Client: What chemical problem does this site on the Pontibacter STAS domain-containing protein pose?

Consultant: It mixes aromatic and aliphatic side chains with acids and arginines, across helices, strands and loops. A binder must cover nonpolar surface without stranding polar groups away from water. Every structure and outcome here is predicted; none comes from measurement.

Client: Here is the target: MQAFLYVDLTSDTSFQQPVVEEVHKSLPSVSVLDIDARSDKLLQHYALRLLREAARAVVCIKAEEHTQDLGSLMPLLEELFQEGKQRLVLLQGQHPRLQRIFSARSHVAFKVVTEEEVVQEVKRYCGELS

And the starting minibinder, of 82 residues: QLNFSLAFFYLDEEELARAARYLGQVFPEFYRTYLEAKARGNGRILRYIRHAAQTYILAPANGDEIDVRAFLQAVVDRYRRQ

A model of the two together, with the target as the first chain:
Amino acid sequence: MQAFLYVDLTSDTSFQQPVVEEVHKSLPSVSVLDIDARSDKLLQHYALRLLREAARAVVCIKAEEHTQDLGSLMPLLEELFQEGKQRLVLLQGQHPRLQRIFSARSHVAFKVVTEEEVVQEVKRYCGELS
Amino acid sequence: QLNFSLAFFYLDEEELARAARYLGQVFPEFYRTYLEAKARGNGRILRYIRHAAQTYILAPANGDEIDVRAFLQAVVDRYRRQ
């Protein structure tokens, strides 16, 4: 199983997540899930389970410079720090703290991307196995 | 019946409408909450409703038991508090 997890840490109140929808349409064999800063513990639990069960995963974190409260997502971040996993972490937006955190860990595949680049990166990373 | 696979964890607008109507058969106030949020254009609550509907689908697929009525009531209560 291959997975795409989208984590929206911005103040965006939109119902739709167009990036997730495009990944879902373009790569129907990839399991998709989105969460945000307001997601309850049960949804966060399924996001973690998705990552742990996936053979290959892309996690895109959408953030903005003033995003400060990462505490509810610490279990997810700790999971992403694990070695020996086939995961690609994407940062969509400008967030110096998250960029430093992931850049400091050479064993984590990490890239800063624009919104338009997210789907391309998912296709590149997961498309080789479909 | 809803025809969701585990590969469909994202509900688009039409799929959410169908899921909300289906869950409304169990808890009519949940469906009324969805309709009201949609009529008001309340994107934050609609996203919360979408996540709740997706969680309801995910829980059985992972072998978890949920009290459906209590779970759906929590969604309604969150809407009322805004």
């Amino acid at each position: 199983m291959q997975a795409f997890l989208y984590v929206d840490l911005t103040s965006d109140t939109s119902f739709q997540q167009p990036v997730v929808e495009e990944v879902h349409k373009s790569l129907p064999s990839v399991s998709v899930l989105d969460i945000d800063a307001r997601s309850d513990k049960l949804l966060q639990h399924y996001a973690l389970r998705l990552l742990r069960e996936a053979a290959r995963a892309v996690v895109c974190i959408k953030a903005e410079e003033h995003t400060q409260d990462l505490g509810s997502l610490m279990p997810l971040l700790e999971e992403l720090f694990q070695e020996g996993k086939q995961r690609l972490v994407l940062l969509q937006g400008q967030h110096p703290r998250l960029q430093r955190i992931f850049s400091a860990r050479s064993h984590v595949a990490f890239k800063v991307v624009t919104e338009e680049e997210v789907v391309q990166e998912v296709k590149r990373y997961c498309g080789e196995l479909s | 019946q809803l025809n969701f696979s585990l590969a469909f964890f994202y509900l688009d607008e039409e799929e959410l409408a169908r899921a909300a109507r289906y869950l409304g058969q169990v808890f009519p106030e949940f469906y009324r909450t969805y309709l009201e949020a949609k009529a008001r254009g309340n994107g934050r609550i609609l996203r919360y409703i979408r996540h709740a509907a997706q969680t309801y689908i995910l829980a059985p697929a992972n072998g978890d038991e949920i009290d459906v009525r209590a779970f759906l009531q929590a969604v309604v209560d969150r809407y009322r508090r805004q």

Do E13S, R47M, R50Y and L58F together impair binding?

Consultant: Yes, predicted binding is severely impaired, so the start remains the working design. Originally, binder R47 and R50 form salt bridges with target D8, D36 and D34, while binder E13 and L58 touch target F15 and Y46. The variant cannot be placed reliably. Losing the bridges is a plausible cause, but no substitution is isolated.

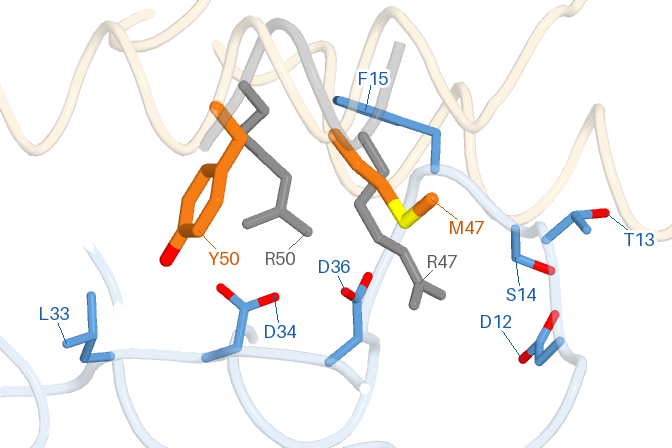
R47M and R50Y overlaid on the earlier pose near target F15, D34 and D36, with old side chains gray, new ones orange and target residues blue. Dashes in these pictures mark polar contacts in a single prediction; the text goes by what most predictions agree on, which may be fewer bonds.

Client: Hypothetically, would Y48R make binding worse or better?

Consultant: Better, by prediction, and it joins the working design. The tyrosine, in binder helix 3, has no stable partner, whereas arginine forms a salt bridge with target D36. That probably makes fuller use of the acidic strand.

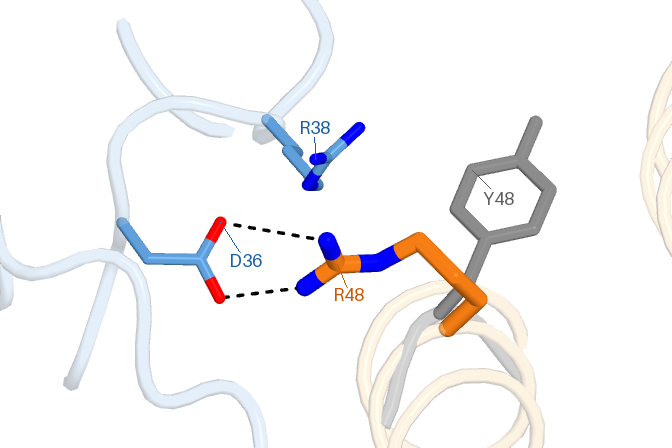
Y48R beside target D36 and R38.

Client: Is binding lost with L46M?

Consultant: No, it's predicted to be preserved. Both side chains rest against target F15 from helix 3, suggesting either hydrophobe serves. Binder F71 gains a contact with target D40 without evident benefit, so L46 stays.

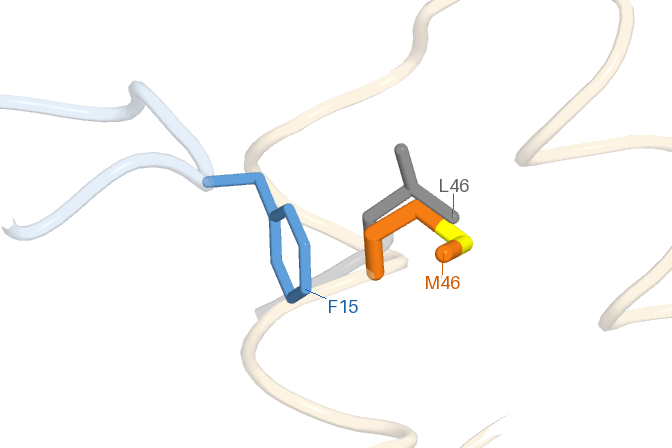
L46M beside target F15.

Client: How does Q54A stack up against the working design?

Consultant: Behind it in predicted binding, so Q54 stays. This helix 3 glutamine only grazes target L33 and D34, and alanine loses even that. Contacts from binder Y10 to target H24 and binder H51 to target D34 also diminish, so the glutamine may help seat the surrounding interface.

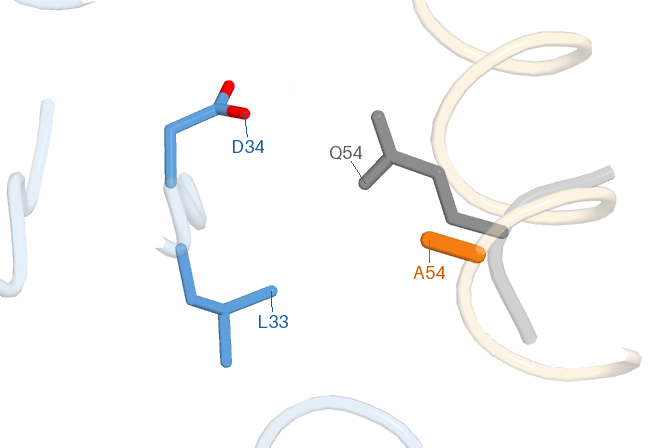
Q54A with target L33 and D34.

Client: If F8R were adopted, would it be worth keeping?

Consultant: Yes, modelled binding improves, and it is carried forward. Phenylalanine in this binder loop lies against target Y46 and L50. Arginine instead hydrogen-bonds to target H24 and the backbones of H24 and P28, and binder N62 gains a backbone hydrogen bond to target R49. Arginine's reach and multiple donors seem suited to those carbonyls.

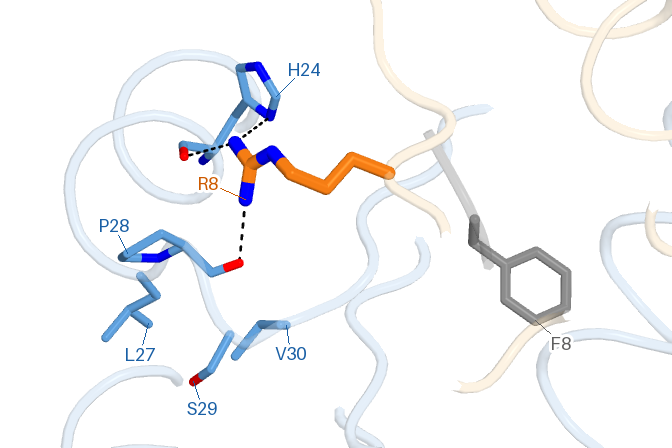
F8R near target H24 and P28, with the old binder overlaid on the new pose.

Client: Does N62W impair binding?

Consultant: No; computed binding is about unchanged, and N62 stays. On helix 3, asparagine touches target Y46 and R49. Tryptophan extends to L50 and E53, trading a side-chain hydrogen bond to R49 for one to E53. Binder F4 loses target L50, however, so gains and losses may cancel.

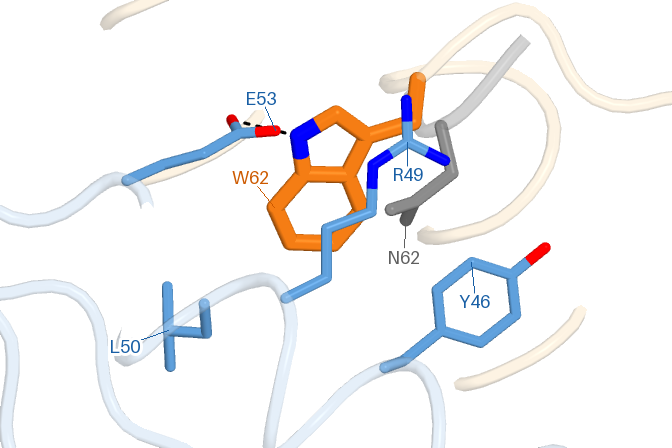
N62W with target Y46, R49, L50 and E53.

Client: Would R8Y make binding worse or better?

Consultant: Worse, as modelled, so R8 stays. Tyrosine lies against target L50, much as phenylalanine does, and gives up the hydrogen bonds to H24 and P28. Both aromatics trail arginine, suggesting those bonds are worth more here than ring packing.

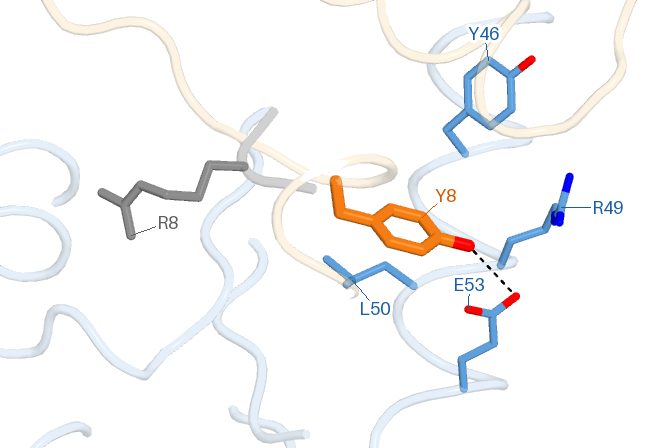
R8Y near target Y46 and L50, with the old binder overlaid on the new pose.

Client: Is binding lost with L2P, Y10R, T55R and N62A together?

Consultant: Yes, predicted binding declines sharply, and none is kept. Beforehand, binder Y10 covers target V20, E21, H24 and V32, binder T55 meets L42 and Y46, and binder N62 meets Y46 and R49; binder L2 has no lasting contact. The variant has no dependable pose. Putting charges at two packing positions may hurt, but this step cannot assign blame.

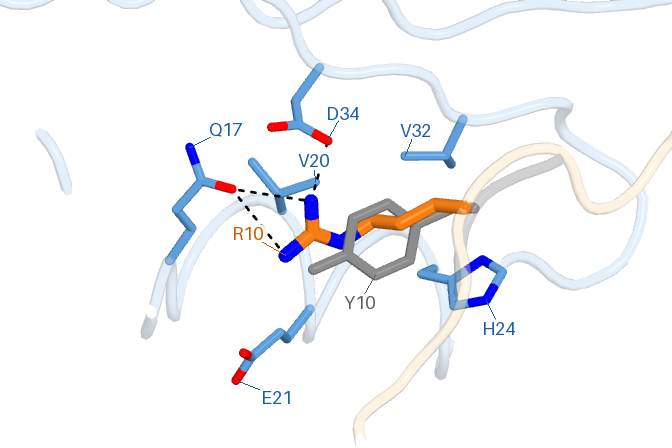
Y10R with target V20, E21, H24 and V32.

Client: How does N62A alone compare with the working design?

Consultant: Roughly level in the prediction, so it isn't adopted. Alanine keeps the contact with target Y46 and the backbone hydrogen bond to R49. Asparagine's side-chain bond therefore looks dispensable, and N62A alone is unlikely to explain the previous step.

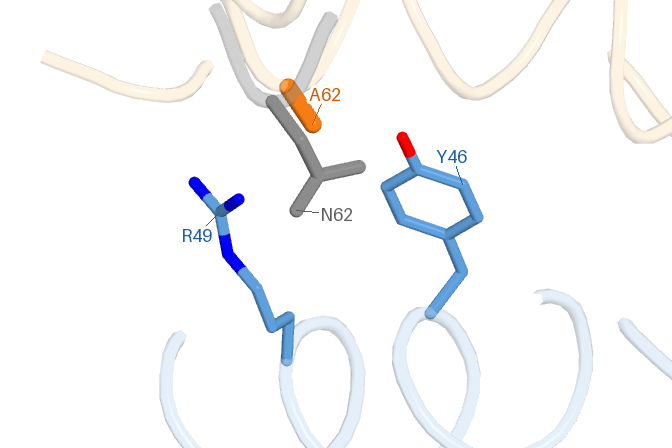
N62A beside target Y46 and R49.

Client: Would D12N be worth keeping?

Consultant: No, binding is expected to decline. The binder's loop aspartate just brushes target H24, and asparagine has no consistent contact. Binder R8 also loses its hydrogen bond to the H24 backbone, so the negative charge may help position that arginine.

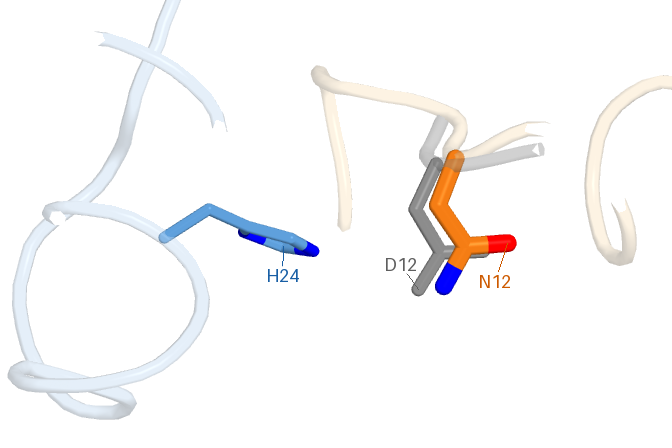
D12N near target H24.

Client: Does F9R impair binding?

Consultant: Yes, modelled binding is impaired, so F9 stays. Both loop residues skim target V32 and L50, and arginine also skims S31. Binder Y10 gains a backbone hydrogen bond with target V32, but binder F4 loses target M1, L50 and E53. The cost may lie in rearranging the loop.

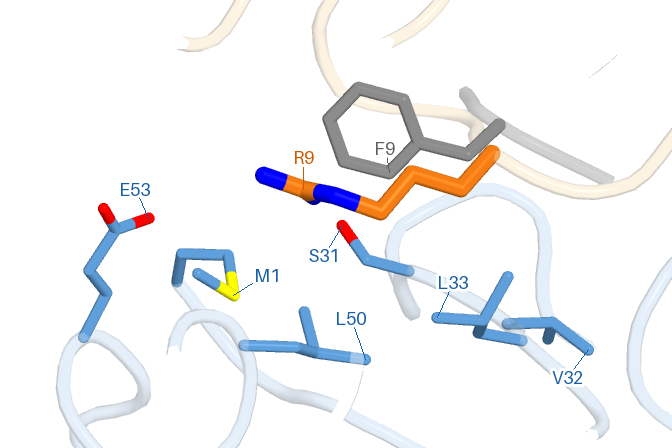
F9R with target S31, V32 and L50.

Client: Hypothetically, would A7L, R44E, N62W and F71I together make binding worse or better?

Consultant: Better, by prediction, and all four enter the working design. In helix 3, E44 keeps the backbone hydrogen bond with target T13 while removing a positive charge beside target R38. From helix 4, I71 reaches target L42, where phenylalanine has no regular contact. Binder W62 spreads across target Y46, R49, L50 and E53, while loop residue L7 only grazes target S31, to which alanine makes a backbone hydrogen bond. Charge relief and added packing are plausible reasons, but neither is isolated, and N62W alone is neutral in the earlier step.

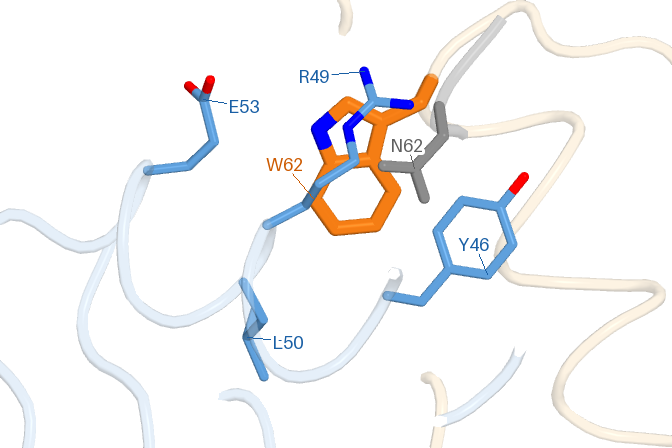
N62W against target Y46, R49, L50 and E53.

Client: Is binding lost with T55R alone?

Consultant: Yes, computed binding declines, and T55 stays. Arginine retains this helix 3 position's contacts with target L42 and Y46 and adds a salt bridge to D40. But binder A59 loses target Y46, and binder R8 loses its bond to target P28. The extra bulk may disturb more than the bridge repays.

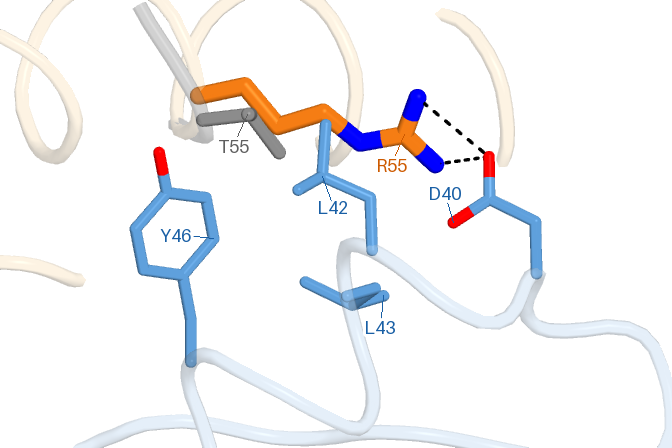
T55R with target D40, L42 and Y46.

Client: How does the variant with F9Y, E44D, L46S and R48A stack up?

Consultant: Far behind the working design in predicted binding, so it is dropped. Beforehand, binder F9 touches target S31 and L50, binder E44 meets T13 and R38, binder L46 covers F15, and binder R48 pairs with D36. No trustworthy pose emerges afterward. Losing the hydrophobe and the salt bridge could both matter, though their shares are unknown.

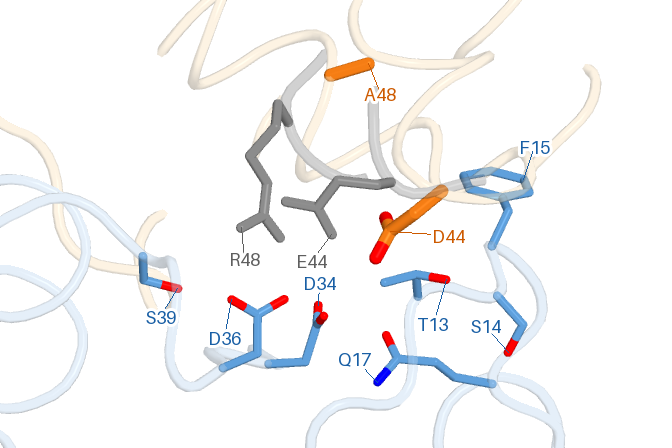
R48A and E44D overlaid on the earlier pose near target T13, D36 and S39.

Client: If E13T were adopted, would it be worth keeping?

Consultant: Not especially; predicted binding barely changes, and E13 stays. Glutamate in helix 1 leans on target F15, while threonine lightly touches F15, Q16 and E21. This position appears peripheral.

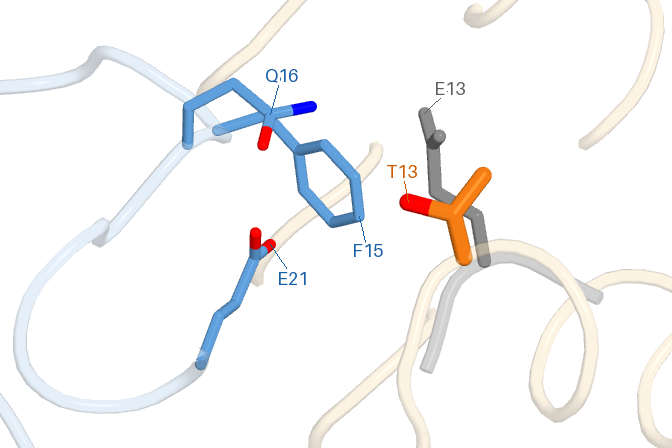
E13T near target F15, Q16 and E21.

Client: Does F9P impair binding?

Consultant: No, it improves predicted binding and is kept. Phenylalanine contacts target S31 and L50, whereas proline settles on strand residues V32 and L33. Binder R50 gains a hydrogen bond to the target F15 backbone, and binder H51 reaches target I35. Proline restricts the backbone, which may hold the loop in a shape that fits the strand.

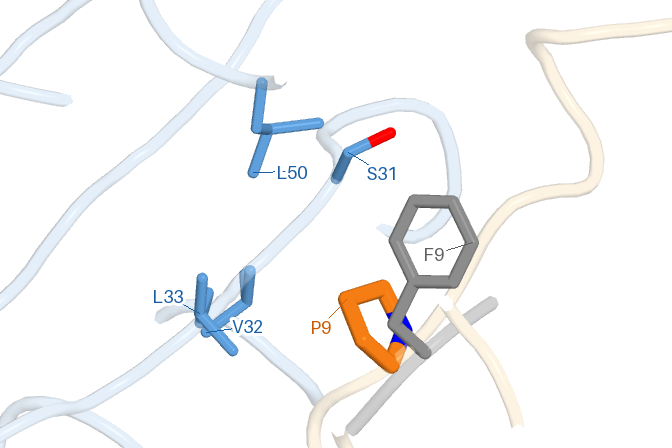
F9P with target S31, V32, L33 and L50.

Client: Which design ranks best overall?

Consultant: The one carrying A7L, F8R, F9P, R44E, Y48R, N62W and F71I. Its predicted binding is far better than the start's, and its interface is modelled with confidence.

Its sequence is: QLNFSLLRPYLDEEELARAARYLGQVFPEFYRTYLEAKARGNGEILRRIRHAAQTYILAPAWGDEIDVRAILQAVVDRYRRQ

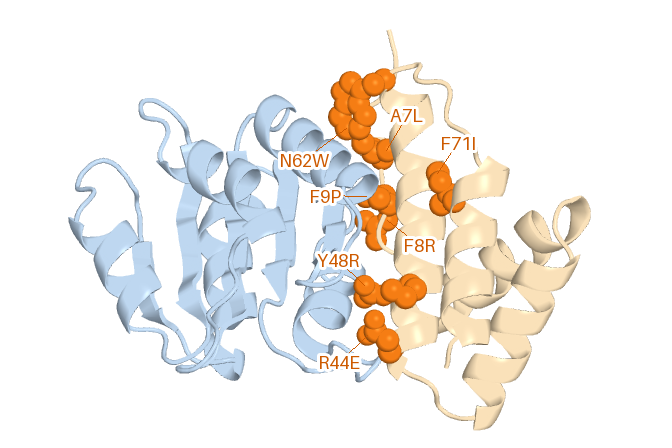
The whole final complex, with the target pale blue, the binder pale orange and side chains that differ from the start as orange spheres.

Client: So what does this target want from a binder?

Consultant: The predictions favor a helix presenting arginines at 47, 48 and 50 to target D8, D12, D34 and D36, with binder H51 and Q54 hydrogen-bonding to D34. Glutamate at 44 complements target R38, though its benefit is seen only in combination. Binder position 46 suits leucine or methionine against target F15, while binder T55, L58, A59 and I71 cover target L42 and Y46.

In the binder's early loop, they favor arginine at 8 for target H24 and P28, proline at 9 against the strand and aspartate at 12, with Y10 packing alongside. Binder positions 13 and 62 look tolerant. They disfavor aromatics at 8, arginine at 9 or 55, trimming Q54 to alanine and, less certainly, removing the arginines that face the target's aspartates.